A phenylalanine on a helix of the target stood among leucines and an isoleucine, forming a greasy patch beside a loop that carried an arginine. This was the site engaged by a nanobody (VHH) on a polymerase nucleotidyl transferase domain-containing protein from unclassified Chloroflexota. All structures and binding effects here were model predictions, and experiments might show something different.

Target sequence: MSQIMLSIILDELRAKVSDLFGEQLESVILYGSHARGDARTDSDIDILIILLYDFDYFQMVNKVSYLTSEISLKYGVVISSAFITKEEFDQLRTPFLINIKQEGILV

Starting nanobody: QVQLVESGGGLVQSGDSLRLSCTASGRGFSDLSLGWYRQAPGKRRELVADITPGGVTDYADSVKGRFTISRDNTKDTVYLQMNSLKPEDTAVYYCNAFRESAFQIYWGKGTQVTVSS

This is the structural model for those sequences.
Amino acid sequence: MSQIMLSIILDELRAKVSDLFGEQLESVILYGSHARGDARTDSDIDILIILLYDFDYFQMVNKVSYLTSEISLKYGVVISSAFITKEEFDQLRTPFLINIKQEGILV
Amino acid sequence: QVQLVESGGGLVQSGDSLRLSCTASGRGFSDLSLGWYRQAPGKRRELVADITPGGVTDYADSVKGRFTISRDNTKDTVYLQMNSLKPEDTAVYYCNAFRESAFQIYWGKGTQVTVSS
């Protein structure tokens, strides 16, 4: 997948996520192999959606599943979405989140 | 879904020891990263210690050498042994669990630790 195609997908994703969450959206971060630059052809596009307020996990999955499925079908990709509050993102120090803070790319 | 319940907090004197426990309900405890965070009045919640599924530990500088985190996967429980307690350790202590595979984060309701001089 070209970097141009990745940019098109991420722009569409950011716009749709922004429309869906409005003021609750703090930011969207690309992480994982695409952010590191070592993605394979079949690598998922890993997205972290950072929200300002507490949320219910199943509610967020339901809100986003239609949107990501639509983009995935349109471009022939797999999008993996995760959610965290800004407060948690700033506070938690697990190795996984530290790597995202170091390697993630603002979308 | 995981629920976390802390216990073992209380009022102690400077120099005392306490052991906090956090028991998880639900499935997949062995896959969780676990941690203890604390929040003093008027301050942000801060890391105290965490432990990965593989048993790798990390500590805040202010507690190194005094506090020890451990886990018992047969009891679905994570512990914080707190030795040589200081008034500066006074805080609400929160248990945290993170399931990386599903990006799920869980918090306990906290247990108060108060260290008098």
């Amino acid at each position: 997948m070209s970097q141009i195609m990745l940019s098109i997908i991420l722009d569409e994703l950011r716009a749709k996520v922004s429309d869906l969450f409005g003021e609750q959206l703090e930011s969207v971060i690309l992480y994982g192999s695409h952010a590191r630059g070592d993605a394979r052809t079949d690598s998922d596009i890993d997205i972290l959606i950072i929200l300002l307020y507490d949320f219910d996990y199943f509610q967020m999955v339901n809100k986003v599943s239609y949107l990501t499925s639509e983009i995935s079908l349109k471009y022939g990709v797999v999008i993996s979405s995760a959610f965290i509050t800004k407060e948690e993102f700033d506070q938690l120090r697990t190795p996984f989140l530290i790597n995202i803070k170091q390697e993630g790319i603002l979308v | 879904q995981v629920q976390l319940v802390e216990s073992g907090g209380g009022l102690v004197q400077s120099g005392d020891s306490l052991r906090l426990s956090c028991t998880a309900s639900g499935r997949g405890f062995s896959d969780l990263s676990l941690g203890w965070y604390r929040q003093a009045p008027g301050k942000r919640r801060e890391l105290v210690a965490d432990i990965t599924p593989g048993g790798v530990t990390d500590y805040a500088d202010s507690v190194k050498g005094r506090f020890t985190i451990s886990r018992d996967n047969t009891k679905d429980t994570v512990y914080l042994q707190m030795n040589s307690l200081k008034p500066e350790d006074t805080a609400v202590y929160y248990c945290n669990a993170f399931r990386e595979s599903a990006f799920q984060i869980y918090w306990g309701k906290g247990t108060q630790v108060t260290v008098s001089s």

Numbering ran sequentially along each chain, without an antibody scheme. At the start, the binder's CDR3 surrounded that phenylalanine, target Phe96, with Phe98, Glu100 and Phe103. Binder framework residues Tyr37, Arg45, Leu47 and Trp107 met the target from Glu88 to Arg93. Each round altered the working design, meaning the best nanobody so far.

## Round 1: E100V and A102P

With E100V and A102P, predicted binding deteriorated sharply relative to the starting design. Binder Glu100 had rested against target Phe96, and binder Ala102 had grazed target Tyr57. The variant could not be placed reliably on the target, so its contacts were unknown and neither substitution could be singled out. Both were dropped.

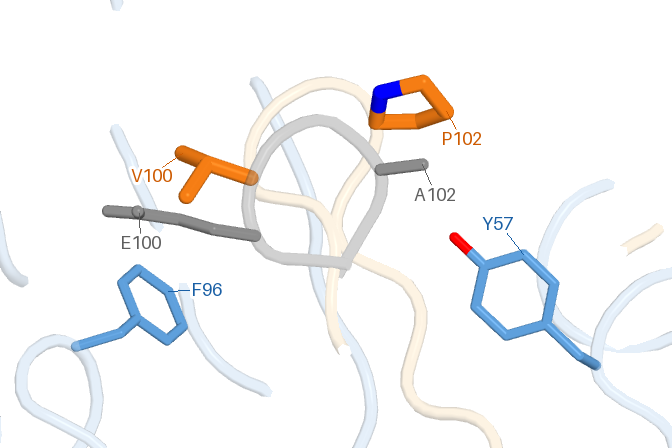
E100V and A102P near target Tyr57 and Phe96, with old side chains in gray, new ones in orange and target residues in blue. Here and below, any dashes link polar atoms that lie close in one sampled model; the text follows the consensus of the predictions, so the two can differ.

## Round 2: E100I

The E100I variant, built from the same design, was predicted to be a far weaker binder and was discarded. It too lacked a dependable docking position. A hydrophobic residue might seem a natural partner for target Phe96, but isoleucine and valine branch close to the backbone and may have fitted this loop less well than the flexible, charged glutamate.

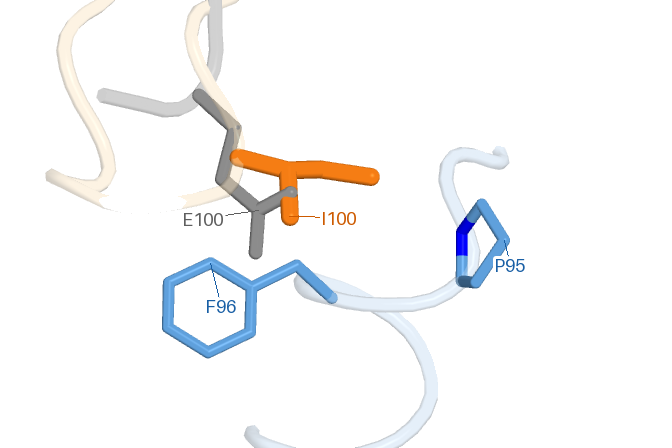
E100I beside target Pro95 and Phe96.

## Round 3: D50Y and F103Y

The computed verdict on D50Y with F103Y was greatly reduced binding. Binder Asp50 had lightly brushed target Arg93 and Thr94, while binder Phe103 had filled a pocket lined by target Leu48, Ala82, Phe83, Ile84, Phe96, Leu97 and Ile100. No trustworthy complex emerged to show which tyrosine was responsible, and neither was kept.

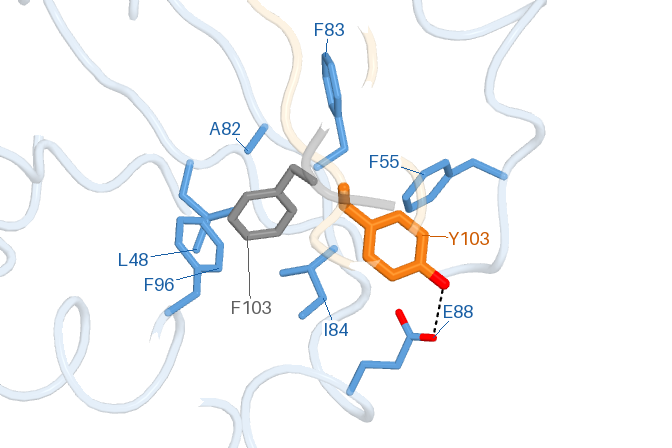
F103Y among target residues including Leu48, Ala82, Phe83, Ile84 and Phe96.

## Round 4: F103Y

For F103Y alone, the prediction was a large loss of affinity, again without a reliable pose. Tyrosine adds only a hydroxyl to phenylalanine, but the target's pocket was lined with nonpolar side chains, so that group probably lacked room or a hydrogen-bond partner. Phe103 stayed.

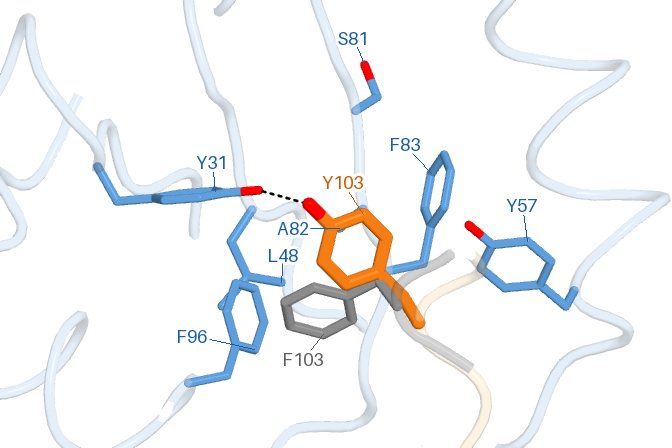
F103Y with target residues including Tyr31, Leu48, Ala82, Phe83 and Phe96.

## Round 5: G28I and I105V

The G28I and I105V substitutions were about neutral for predicted affinity. Binder position 28, in CDR1, made no lasting contact before or after. The shorter Val105 kept its predecessor's contacts with target Glu88 and Leu92 but no longer reached Ile84. The working design remained as it was.

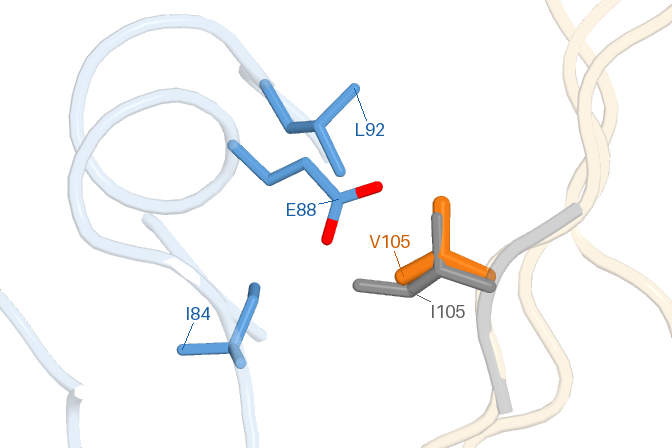
I105V beside target Ile84, Glu88 and Leu92.

## Round 6: Q104L and I105M

After Q104L and I105M, modelled binding was much reduced. Binder Gln104 had only skimmed target Tyr57, whereas binder Ile105 had nestled against target Ile84, Glu88 and Leu92. The longer methionine may have suited that spot poorly, but with paired substitutions and an uncertain pose the cause stayed open. Both were set aside.

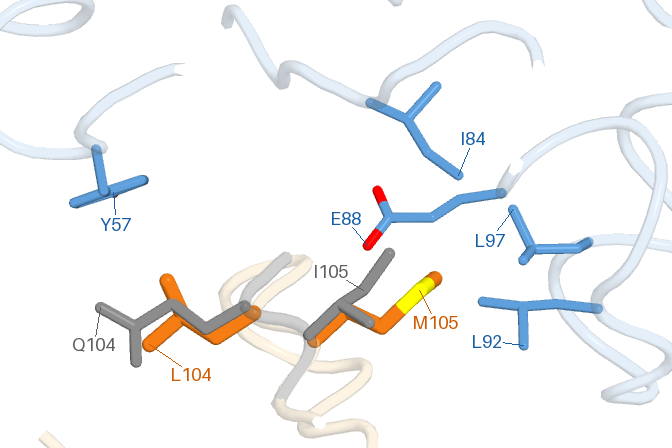
I105M and Q104L, laid onto the earlier design's pose, near target Tyr57, Ile84, Glu88, Leu92 and Leu97.

## Round 7: S33D

With S33D, predicted binding improved over the working design. Binder Ser33 had made no consistent contact, and the aspartate just reached target Thr94 and Pro95. A small polar group plausibly suited this edge of the hydrophobic patch, although such light contact explained little. S33D was carried forward.

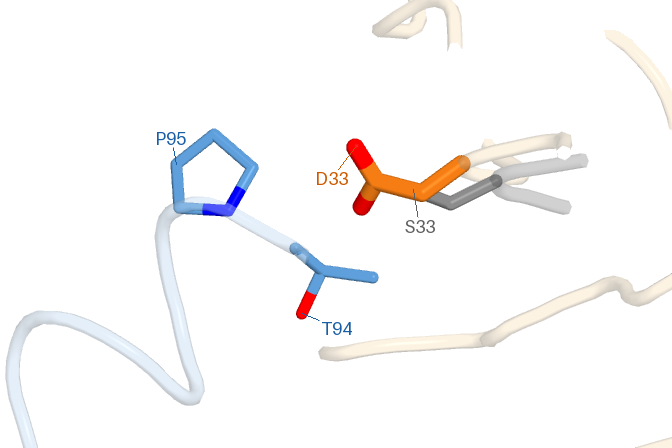
S33D next to target Thr94 and Pro95.

## Round 8: F103L

The F103L variant, built from the new working design, was computed to be much the weaker binder. The ring of binder Phe103 had reached target Leu48, Ala82, Ile84, Phe96, Leu97 and Ile100, and the leucine variant found no convincing placement. With this version of the loop, a smaller side chain perhaps could not anchor CDR3. It was not retained.

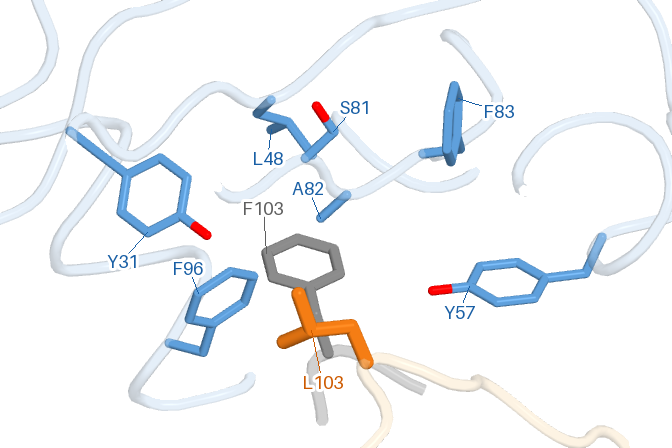
F103L among target residues including Leu48, Ala82, Phe83 and Phe96.

## Round 9: D50A and I105V

The modelled verdict on D50A with I105V was improved binding, and both joined the working design. Binder Ala50 still grazed target Arg93 but no longer Thr94, and Val105 this time held target Ile84 as well as Glu88 and Leu92. Binder Phe98 gained contact with target Leu97, and binder Trp107 with target Gln91.

Removing a charge from the edge of the interface may have let the surfaces settle closer. The neutral result in round 5 pointed toward D50A, but neither substitution was tested alone.

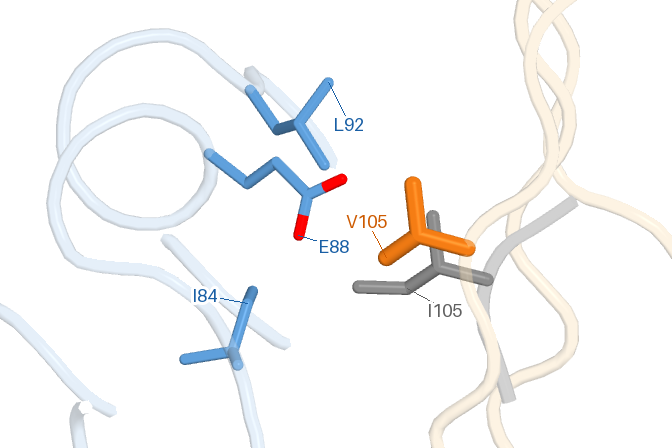
I105V against target Ile84, Glu88 and Leu92.

## Round 10: A102P

For A102P, the predicted outcome was a loss of affinity. Proline brushed target Tyr57 just as alanine had, but the neighboring binder Phe103 lost touch with target Ile100. Proline restricts the backbone, so it may have shifted how the ring entered the pocket. The working design kept Ala102.

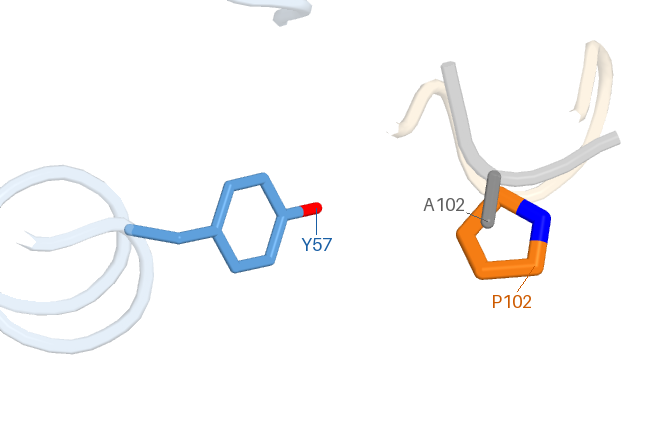
A102P near target Tyr57.

## Round 11: A50G and F103L

The A50G and F103L substitutions greatly reduced predicted affinity and were rejected. Binder Gly50 gave up the faint contact with target Arg93. Binder Leu103 retained target Ala82 and Phe96 but lost Tyr31, Leu48, Ile84, Leu97 and Ile100. An underfilled pocket would fit with round 8, though the glycine could also have contributed.

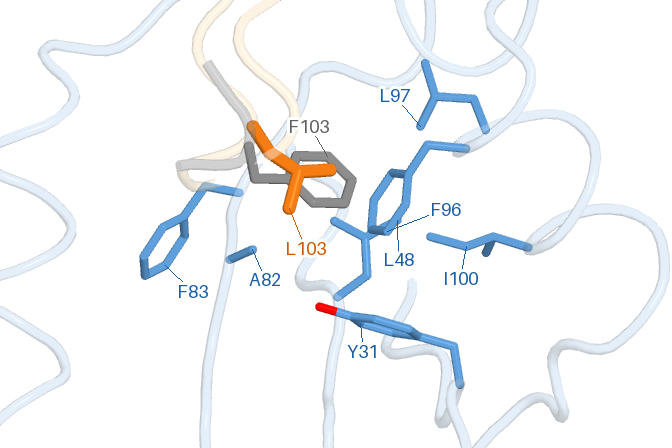
F103L with target Tyr31, Leu48, Ala82, Phe83, Phe96, Leu97 and Ile100.

## Round 12: T52M and F103M

After T52M and F103M, computed binding was far lower. Binder Met52 lay against target Pro95, as the threonine had. Binder Met103 reached target Leu48, Ala82 and Phe96 but missed Tyr31, Ile84, Leu97 and Ile100. The flexible chain may have been a poor stand-in for a ring, but its effect was not isolated. Neither methionine was adopted.

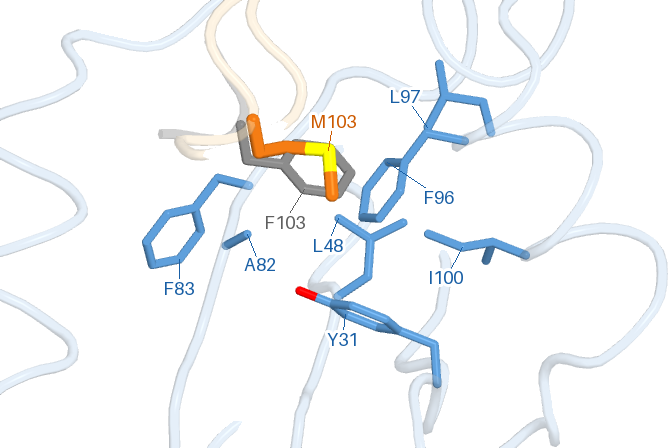
F103M among target residues including Leu48, Ala82, Phe96, Leu97 and Ile100.

## Round 13: A102P and F103L

With A102P and F103L together, predicted binding improved, and the pair entered the working design. Binder Pro102 still only skimmed target Tyr57. Binder Leu103 met target Ala82, Ile84 and Phe96, less of the pocket than phenylalanine had covered, so contacts alone did not explain the gain.

Each substitution had done badly without the other. One reading was that proline set the loop in a shape that suited leucine, which now reached target Ile84 as it had not in round 11.

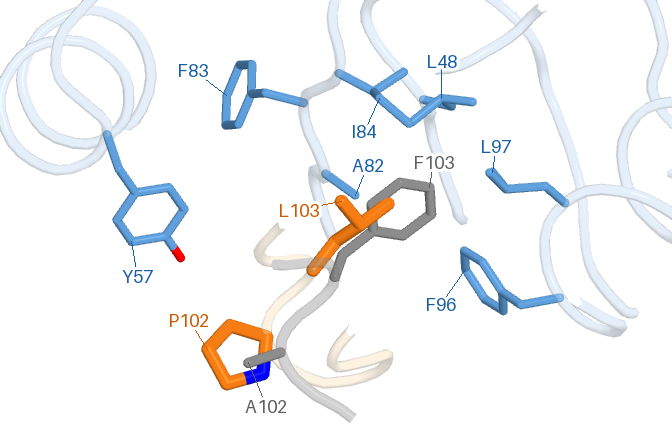
F103L and A102P with target residues including Tyr57, Ala82, Ile84 and Phe96.

## Round 14: D58N and F98Y

The D58N and F98Y variant, built from that design, was predicted to bind far more weakly and was dropped. Binder Asp58 had formed a salt bridge with target Arg93, which the uncharged asparagine lost. Binder Tyr98 kept target Thr94 and Phe96 but not Leu97. Binder Asp33, Arg45 and Thr52 also lost their packing against target Thr94, Gln91 and Pro95, respectively. The missing charge, the added hydroxyl or both could have loosened the interface.

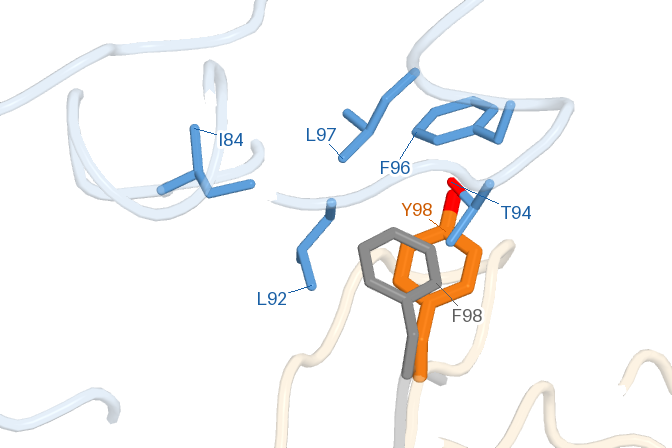
F98Y beside target Ile84, Leu92, Thr94, Phe96 and Leu97.

## Round 15: T52S and L103H

The predicted verdict on T52S with L103H was severely reduced binding, so neither was kept. Binder Thr52 had touched target Pro95, and binder Leu103 had sat against target Ala82, Ile84 and Phe96. The variant had no credible bound pose. A polar histidine in the greasy pocket was a plausible cause, although the serine could not be cleared.

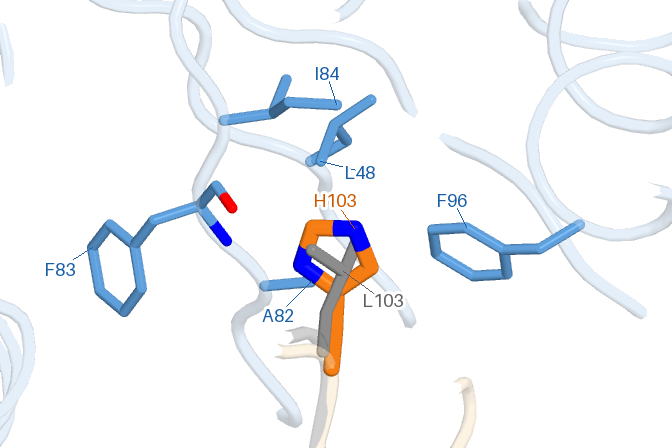
L103H among target Leu48, Ala82, Phe83, Ile84 and Phe96.

## Round 16: N96Y

For N96Y in the binder, the computed outcome was a loss of affinity. The tyrosine pressed against target Leu92, which the asparagine had only grazed. However, binder Tyr37 moved its hydrogen bond from the backbone of target Arg93 to that of Gln91, and binder Arg45 and Trp107 lost their packing against Gln91. The added bulk apparently displaced the framework, and Asn96 was retained.

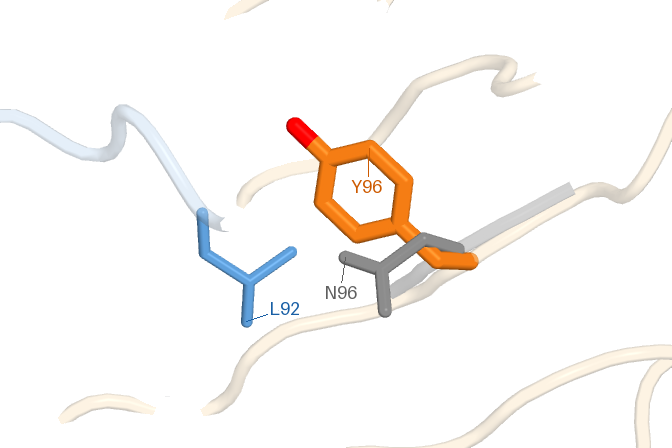
N96Y next to target Leu92.

## Round 17: L103T

The L103T substitution reduced predicted affinity and was not carried forward. Leucine's close fit with target Ala82, Ile84 and Phe96 gave way to glancing contacts with Tyr57, Ala82, Phe83 and Phe96. Threonine was probably too short and too polar to fill the pocket.

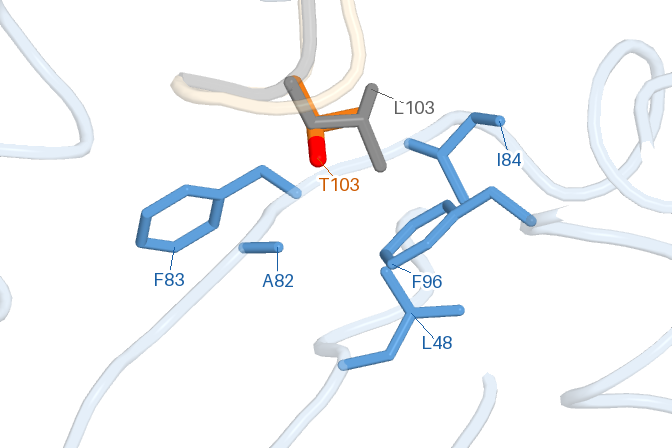
L103T with target Leu48, Ala82, Phe83, Ile84 and Phe96.

## Round 18: G54S and L103F

After G54S and L103F, modelled binding fell steeply. Binder position 54 stayed clear of the target, while the restored Phe103 added target Leu48 and Leu97 to leucine's contacts. That broader reach did not explain the loss. Phenylalanine beside Pro102 had also fared poorly in round 10, and losing glycine may have strained CDR2. Both substitutions were discarded.

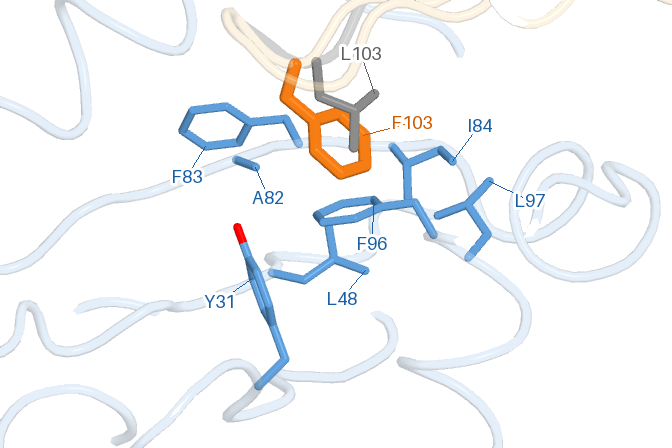
L103F among target residues including Leu48, Ala82, Ile84, Phe96 and Leu97.

## Round 19: F98L and L103F

With F98L and L103F, predicted binding deteriorated greatly, and the working design stood. Binder Phe103 reached target Ala82, Phe83, Ile84, Phe96 and Leu97. Binder Leu98, however, kept only target Leu97, giving up Thr94 and Phe96, and binder Trp107 lost contact with target Gln91. Both the loss of the ring at 98 and the pairing of Pro102 with Phe103 may have mattered.

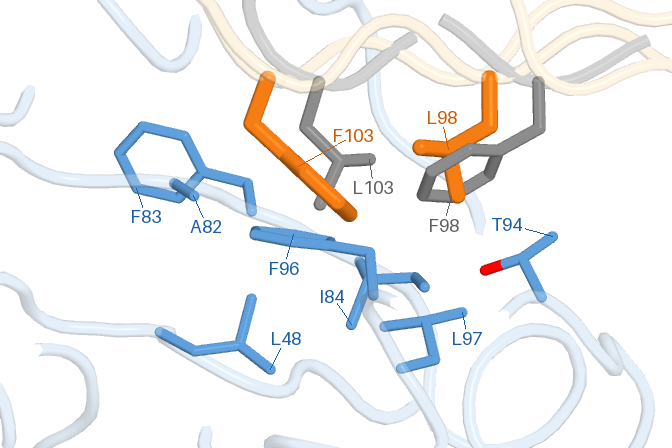
L103F and F98L with target residues including Ile84, Thr94, Phe96 and Leu97.

## What the target wanted

The best design overall came from round 13 and carried S33D, D50A, A102P, F103L and I105V. It had a confidently modelled interface and was predicted to bind far better than the starting nanobody.

Final nanobody: QVQLVESGGGLVQSGDSLRLSCTASGRGFSDLDLGWYRQAPGKRRELVAAITPGGVTDYADSVKGRFTISRDNTKDTVYLQMNSLKPEDTAVYYCNAFRESPLQVYWGKGTQVTVSS

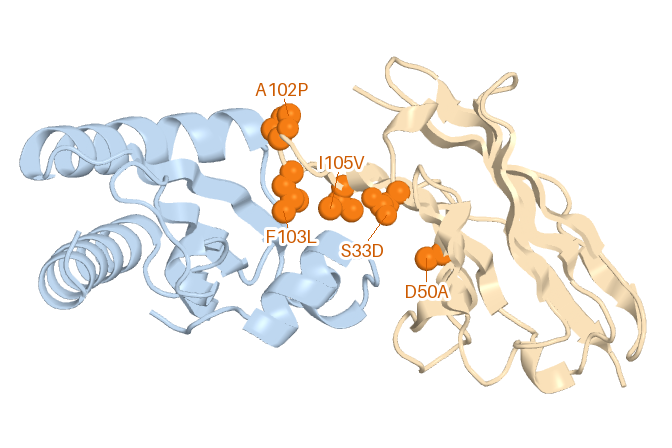
The whole final complex, with the target in pale blue, the binder in pale orange and the side chains that differ from the start as orange spheres.

The predictions favored a nonpolar side chain at binder position 103, against target Ala82, Ile84 and Phe96, matched to its neighbor: phenylalanine after Ala102 or, better, leucine after Pro102. They also favored keeping binder Phe98 and Glu100 against target Phe96, and a branched hydrophobic residue at binder position 105 against target Ile84, Glu88 and Leu92.

Along the target's loop, the preferred binder had Asp33 at Thr94, Thr52 at Pro95, and a small Ala50 and an acidic Asp58 near Arg93, though only Asp33 was tested alone. The binder's framework supplied hydrogen bonds from Tyr37 to the backbone of target Arg93, from Arg45 to target Gln91 and from Trp107 to target Glu88, while binder Leu47 rested against target Arg93.

The predictions argued against polar groups at binder position 103, branched hydrophobic replacements for Glu100 and a bulky ring in place of binder Asn96. They also warned against judging a substitution by added contacts or apart from its neighbors in the loop.